# Mutating a helical minibinder against a Nocardia DUF5753 domain

The surface that this binder covers, on a DUF5753 domain-containing protein from Nocardia, combines strands bearing a tryptophan and several arginines, an adjoining loop, and neighboring helices. The 72-residue minibinder lies across it mainly through its second helix.

Target sequence: MSSAFAFADNEGEPDDDLASRWLDTYLDLERSASLIRCYAPGMIPGLLQTAQYTREVLAIADPDHATGPHPQLAALEQRKQLLARSNPPRLWIVLEQAALRRQLGSHQAWREQLDHLAHIAARPGFSVQIMPDHAAGPIISTVPFTVFRFAATHRGDIVHVPHATGAAFLDGRREIDAYHEIWNRLCINALGPERTSDIVAAAAAGATL

Starting binder sequence: MDKKILDSLLKSNRSLFMDAFQDVYFEYNEKKGPTATEEEVELIFEVIKEAAKKNDYDIEKILKKLEEKLKE

Co-folded model of the target and the binder:
């Protein structure tokens, strides 16, 4: 078993403190990475979310804490700064087509989210592939995950896998190799990256997908 | 993209093909500016298929070959 880098309840912190430490570690990895690979089966990944989309997700996923300050909302500014750096990480996303049909919030807020996604997908250091509904994406991976790769050649990849009470940060060779294989299969089954701008633009214009 | 041919190459070369494709795609787009067209994506796959046959995933060689093919 790999020496997973995880935050567990045995560290004696309250649940909301544990969730905050989980996110801080994740954001540090985002900031440190030279390449980020992300599979997003259900919703638009956090790096690509507008503030309003994030609020709508939190109203559903964490309703007891949906009003007021939230660590996920606080993270948006760091992510905006990360993507605006002169040397941002390279980003490769595989996004399920269904996520482009799952409107959250008002019609205008949804359109703004899709417009934002389209702008990100058009940047040269960023790539988004759309997994079509008939493809086997959710069978290939039933859960979202993020692979962080670093410029230092001696530093190996880290895979983040969220779950109901926290997350796993995986760095063992067997686990990393398994997620690389999953990633490759997702990429081969998804539409080519050149297709994404038109698909997202059509969704933003109100086309049925 | 020919999924059957690509699946076969991935099985014989594991993750090296997709790593090479993604690296070349990033390098090409960053040099060119706008994102690659469908024709350019197909050409990138073609050049990397040739590299895979030789088991030689040198990104600089692949980029040089790609530039040569674009001049054709």
């Amino acid at each position: 078993m790999s020496s997973a880098f995880a935050f567990a309840d045995n560290e004696g912190e309250p649940d909301d403190d544990l969730a905050s430490r989980w996110l801080d570690t994740y954001l540090d990895l985002e900031r440190s990475a030279s390449l980020i690979r992300c599979y997003a089966p259900g919703m638009i990944p956090g790096l690509l979310q507008t503030a309003q989309y994030t609020r709508e997700v939190l109203a559903i996923a964490d309703p007891d804490h949906a009003t007021g300050p939230h660590p996920q909302l606080a993270a948006l500014e760091q992510r905006k700064q990360l993507l605006a750096r002169s040397n941002p990480p390279r980003l490769w996303i595989v996004l399920e087509q269904a996520a482009l049909r799952r409107q959250l919030g008002s019609h205008q807020a949804w359109r703004e989210q899709l417009d934002h996604l389209a702008h990100i997908a058009a940047r040269p250091g960023f790539s988004v592939q759309i997994m079509p509904d008939h493809a086997a994406g959710p069978i290939i991976s039933t859960v979202p995950f993020t692979v962080f790769r670093f410029a230092a050649t001696h530093r190996g990849d880290i895979v983040h896998v969220p779950h109901a009470t926290g997350a796993a940060f995986l760095d063992g060779r067997r686990e990393i190799d398994a997620y690389h294989e999953i990633w490759n299969r997702l990429c081969i089954n998804a539409l080519g990256p050149e297709r994404t701008s038109d698909i997202v633009a059509a969704a933003a214009a109100g086309a049925t997908l | 993209m020919d999924k059957k041919i690509l699946d076969s190459l991935l099985k014989s070369n594991r993750s090296l093909f997709m790593d090479a494709f993604q690296d070349v795609y990033f390098e090409y787009n960053e040099k060119k500016g706008p994102t690659a067209t469908e024709e350019e994506v197909e050409l990138i796959f073609e050049v990397i298929k040739e590299a895979a046959k030789k088991n030689d995933y040198d990104i600089e060689k692949i980029l040089k070959k790609l530039e040569e093919k674009l001049k054709e």

All structures and outcomes here are computed, with no affinity measurements behind them. Each mutant is made from, and compared with, the best design so far, called the parent sequence. Mutations always refer to the binder.

## N29K

Binder N29, in helix 2, rests against P124 in the target's loop. With lysine there, predicted affinity decreases. The mutant has no reliable model of binding, so the cause is unclear, and the starting design remains the parent sequence.

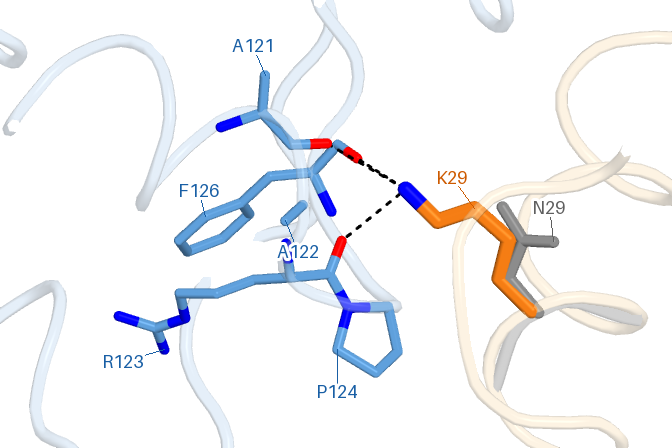
N29K beside target A121, A122, R123, P124 and F126, with the old side chain gray, the new one orange and target residues blue. Throughout, dashed lines are the polar contacts of just the one model drawn; the text goes by what most predictions agree on, which may be fewer bonds.

## D19E/Q22H/Y25F/E38I

In helix 2, D19 forms salt bridges with target R37 and R149, Q22 hydrogen-bonds to R37 and W183 and touches W92, and Y25 lies against W92, S127 and P193. E38, in helix 3, sits near the like charge of target E194.

The four mutations together are predicted to be very damaging, and no convincing complex emerges. Altering the reach of both partners of R37 may disrupt a polar network, although no single mutation can be blamed.

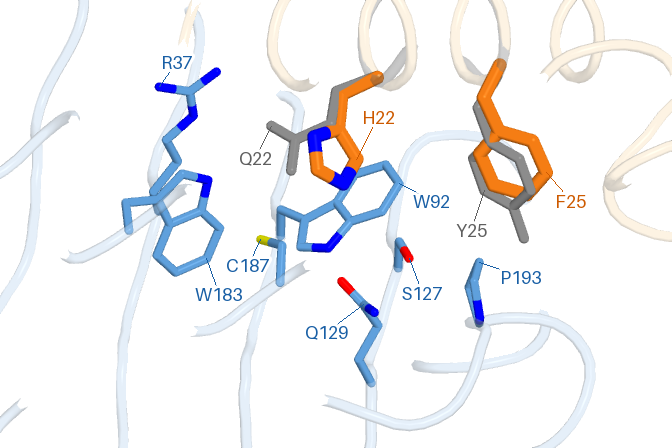
Q22H and Y25F, overlaid on the parent's pose, near target R37, W92, S127, W183 and P193.

## F26Y

The ring of binder F26 nestles among target L35, R90, L91, W92, G125 and F126. Tyrosine scores far below it and leaves the binding mode uncertain. The only addition is a hydroxyl, which suggests that this site lacks either room or a hydrogen-bonding partner for it.

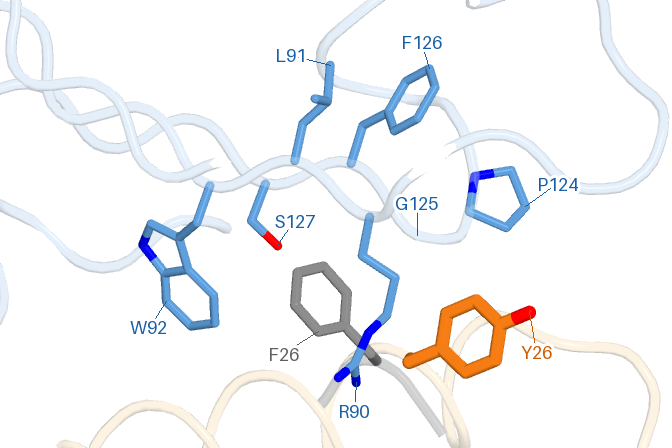
F26Y among target R90, L91, W92, G125 and F126.

## D7L/S15H

D7, in helix 1, grazes target I188, while S15, in helix 2, lies at the edge of target H180 and N184. The calculation strongly disfavors this pair and cannot place the binder with confidence. Histidine may crowd the target helix, but the effect of the leucine cannot be separated out.

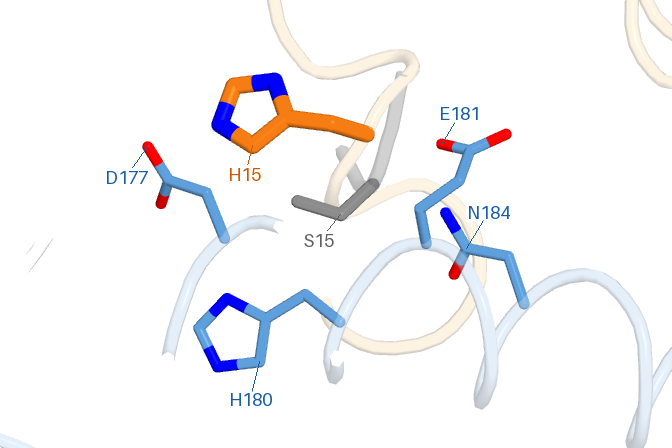
S15H near target D177, H180, E181 and N184.

## Y25F/E27R

Binder Y25 covers target W92, S127 and P193, and E27 forms a salt bridge with target R90. This mutant is predicted to be harmful.

F25 keeps the tyrosine's contacts, but R27 hardly reaches R90, which now pairs with binder D23. Binder E30 also loses target G125, and T35 loses A122. Putting a positive charge beside an arginine is the likelier problem, though the missing hydroxyl could contribute.

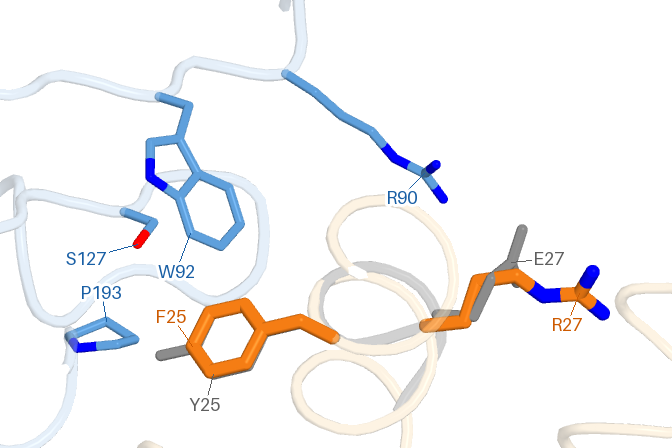
Y25F and E27R with target R90, W92, S127 and P193.

## F26I

Isoleucine replaces the binder phenylalanine that lies between the target's L35, R90–W92 strand and loop. Predicted affinity decreases sharply, with no dependable structure for the complex. Given the tyrosine result, the site appears to select for a flat, nonpolar ring, which a branched aliphatic side chain cannot imitate.

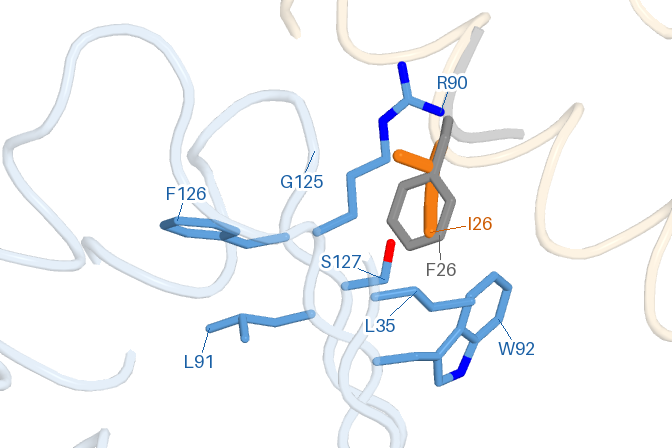
F26I among target L35, R90, L91, W92, G125 and F126.

## L6M/M18I

L6, in helix 1, contacts target I188, and M18, in helix 2, lies on target N184 and C187. The double mutant scores far above the starting design and becomes the parent sequence.

M6 still meets I188, while I18 keeps N184 and gives up C187. Binder M1 now reaches I188 as L10 leaves it, S15 gains a hydrogen bond to N184, and binder E38 no longer has its charge close to E194. The binder may be settling more comfortably against the target helix, but neither mutation can be credited alone.

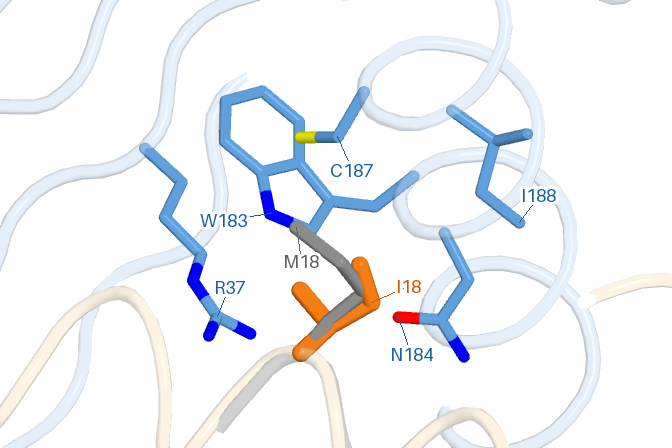
M18I near target R37, W183, N184, C187 and I188.

## S15K

Binder S15 now hydrogen-bonds to target N184. Lysine is predicted to be highly damaging here, and the model offers no trustworthy placement. A long, charged side chain probably cannot reproduce the close approach of serine's hydroxyl.

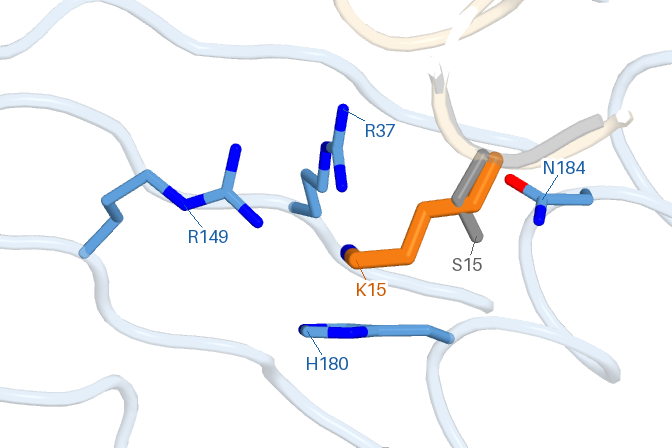
S15K, overlaid on the parent's pose, with target R37, R149, H180 and N184.

## K3L/Q22M/N29L/P34A

In the parent sequence, K3 touches target I188, Q22 hydrogen-bonds to R37 and leans on W92, and N29 meets P124. P34, in a binder loop, has no lasting target contact.

Predicted affinity falls steeply, and the binding mode is unresolved. Methionine lacks the amide that glutamine offers R37, which is one plausible cause among these simultaneous changes.

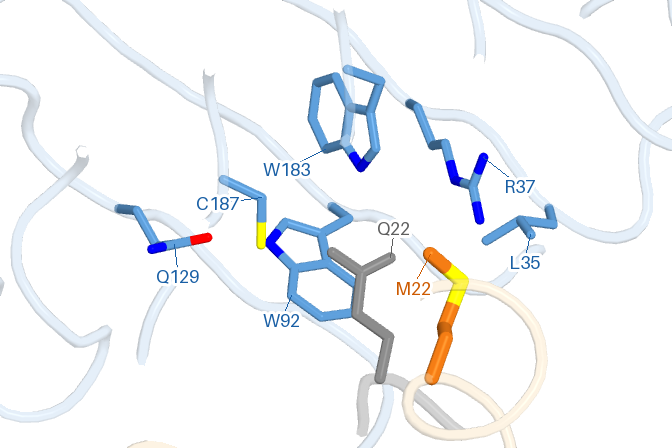
Q22M near target L35, R37, W92, W183 and C187.

## I18L

Binder I18 rests on target N184. Its isomer leucine scores below it. L18 touches both N184 and C187, as methionine did, and the like charges of binder E38 and target E194 come close again. Added contact is thus no guarantee of improvement; isoleucine's branching near the backbone may position the helix better.

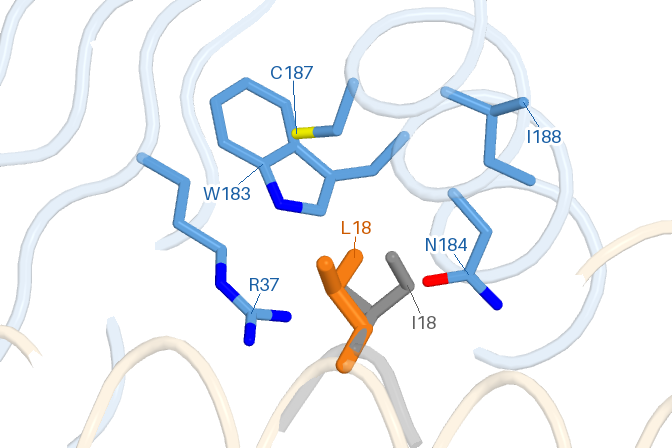
I18L near target R37, W183, N184, C187 and I188.

## K11E/R14D/F26G/P34K

Binder K11 contacts target E181, and R14 forms a salt bridge with it. F26 occupies the site beside target W92, while P34 makes no stable contact. The combination is strongly disfavored by the calculation.

E11 and D14 both disengage, G26 only brushes R90, and K34 only brushes P124. Binder L9, L10 and I18 move onto target I188, which M1 leaves. Charge reversal opposite E181 and removal of the ring could each be costly.

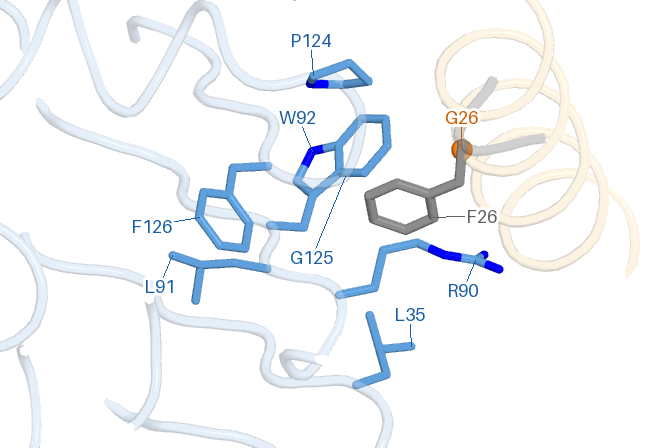
F26G with target L35, R90, L91, W92 and G125.

## F26G

This time glycine alone replaces the ring that contacts target L35, R90, L91, W92 and G125. Predicted affinity again decreases greatly, and no credible complex is found. This mutation therefore suffices for a large loss, presumably because it empties the site and may also loosen helix 2.

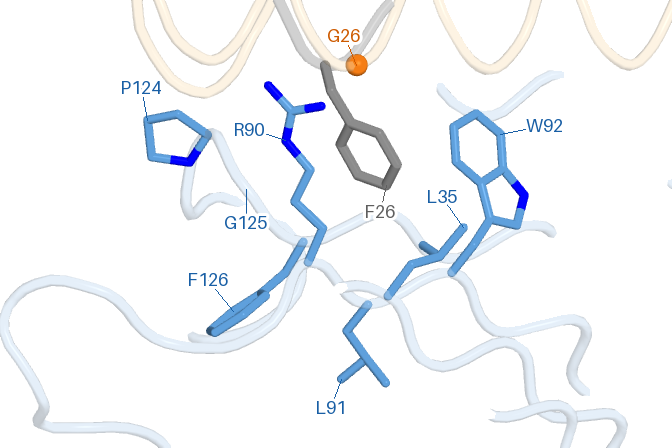
F26G, overlaid on the parent's pose, with target L35, R90, L91, W92 and G125.

## Q22N

Binder Q22 spans target R37 and W92; asparagine keeps its amide but is one methylene shorter. The change is predicted to be very harmful, leaving the binder without a well-defined position. Reach seems to matter as well as chemistry, consistent with the poor scores of the mutants containing histidine or methionine here.

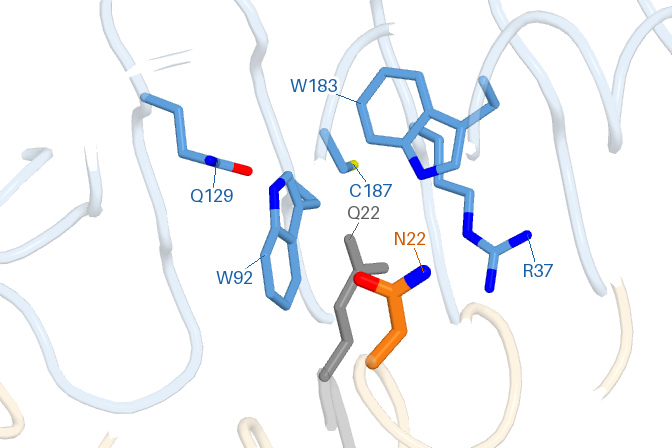
Q22N near target R37, W92, Q129, W183 and C187.

## R14L/F21R/E27R/E38A

Binder R14 and E27 form salt bridges with target E181 and R90, respectively. F21 lies against target W92, and E38 touches E194. This mutant scores far below the parent sequence and yields no reliable pose. Giving up those charge pairs and an aromatic contact offers ample explanation, but the individual costs are unknown.

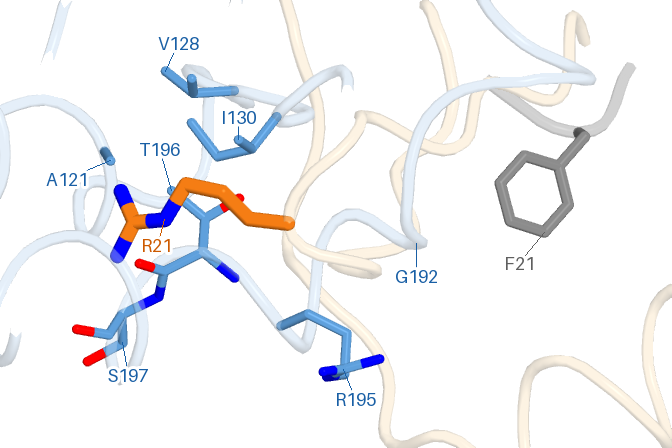
F21R, overlaid on the parent's pose, with target A121, V128, I130, G192, R195, T196 and S197.

## S15K/F21Y

These mutations replace the binder serine bonded to target N184 and the phenylalanine beside target W92. A large decrease in predicted affinity follows.

Y21 stays on W92, but K15 loses the hydrogen bond and scarcely touches N184. Binder L10 moves onto N184, and M1 leaves I188. Since S15K alone is predicted to be highly damaging, it could account for the result, leaving the effect of tyrosine undetermined.

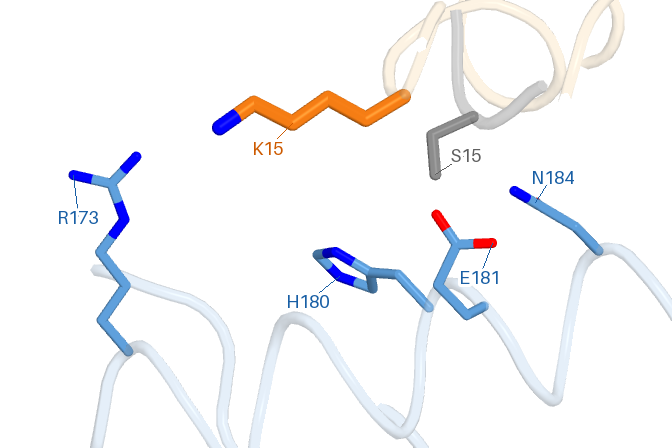
S15K near target R173, H180, E181 and N184.

## L10S/N29K/P34A/K71A

Of these binder residues, only N29 has a steady target contact, with P124. L10 and P34 lie in loops, and K71 in helix 4. The set is predicted to be advantageous and is carried forward as the parent sequence.

K29 keeps P124 and hydrogen-bonds to the backbone of target A121, R123 and F126, while binder R14 gains contact with I188. S10, A34 and A71 remain uninvolved. Lysine's amino group suits backbone carbonyl oxygens, yet N29K alone scores below the starting design. Any benefit therefore seems to depend on the surrounding sequence, and the other mutations may contribute indirectly.

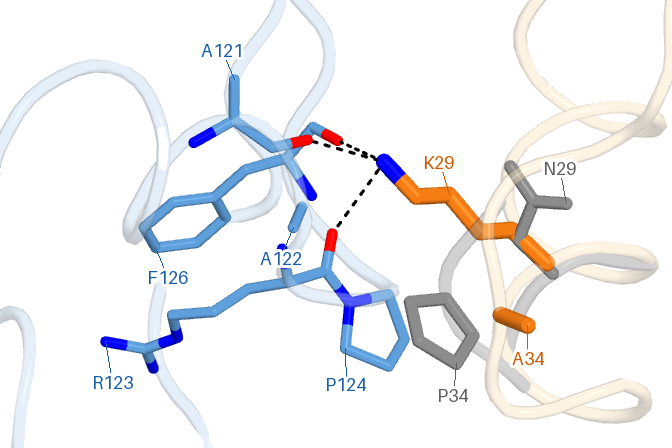
N29K and P34A with target A121, A122, R123, P124 and F126.

## A36L

A36, in the binder loop before helix 3, barely reaches target E194. The calculation favors leucine, and this mutant becomes the parent sequence. L36 is just as peripheral, although binder E30 gains contact with target G125. Direct contacts of the leucine do not explain the gain; it may influence the loop's shape.

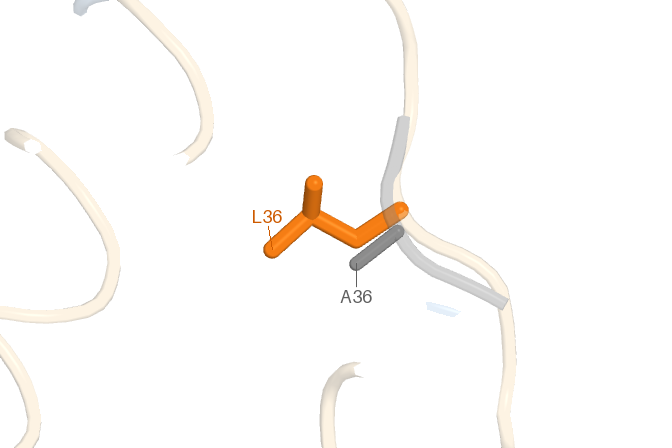
A36L, with no target residue close enough to be drawn.

## K11E/D23S

Binder K11 lies against target E181, and D23 makes only glancing contact with R90. The pair is predicted to be tolerated, scoring about level with the parent sequence, which is retained.

E11 still touches E181 despite their like charges, and S23 makes no steady contact. Both positions appear permissive. This suggests that the large loss with K11E/R14D/F26G/P34K comes mainly from its other mutations.

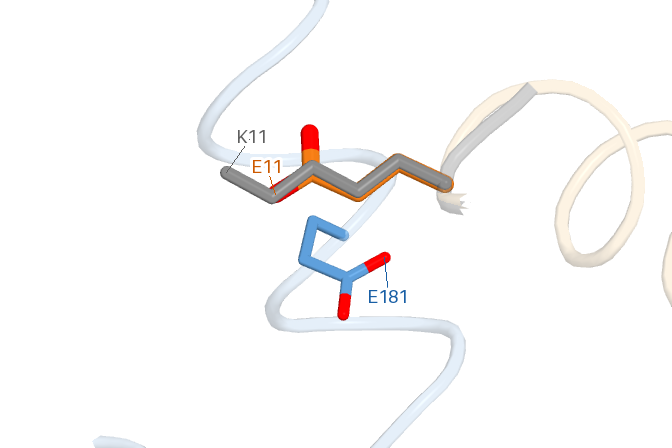
K11E beside target E181.

## What the target wants from a binder

The best design carries L6M/L10S/M18I/N29K/P34A/A36L/K71A. It scores far above the starting design, and its interface is modelled with confidence.

Final binder sequence: MDKKIMDSLSKSNRSLFIDAFQDVYFEYKEKKGATLTEEEVELIFEVIKEAAKKNDYDIEKILKKLEEKLAE

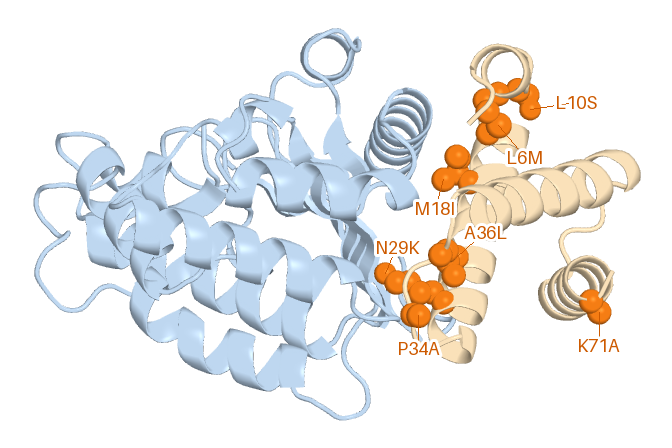
The whole final complex, with the target pale blue, the binder pale orange and side chains that differ from the start shown as orange spheres.

The predictions favor an aromatic center on binder helix 2, with F21, Y25 and F26 gathered around target W92. Position 26 calls for phenylalanine, since tyrosine, isoleucine and glycine are all strongly disfavored. The polar positions nearby appear to need the right length: glutamine at 22 to reach target R37, and a small serine at 15 to bond with N184. Isoleucine is preferred to leucine at 18.

Around this center, the favored design uses complementary charges. Binder D19 faces target R37 and R149, E27 and E30 face R90, and R14 faces E181, although none of these pairings is tested in isolation. At one end, binder M1, K3 and M6 cover target I188. At the other, K29 bonds to the target loop's backbone, an arrangement favored only in the later sequence context. Binder E38 still lies near the like charge of target E194, and the value of removing that charge remains unsettled.

The calculations argue against reshaping F26, shortening Q22, placing lysine at 15, or making combinations that break the salt bridges. They leave more freedom at the margins, including binder positions 11 and 23 and the loops, where a mutation can raise predicted affinity while hardly touching the target.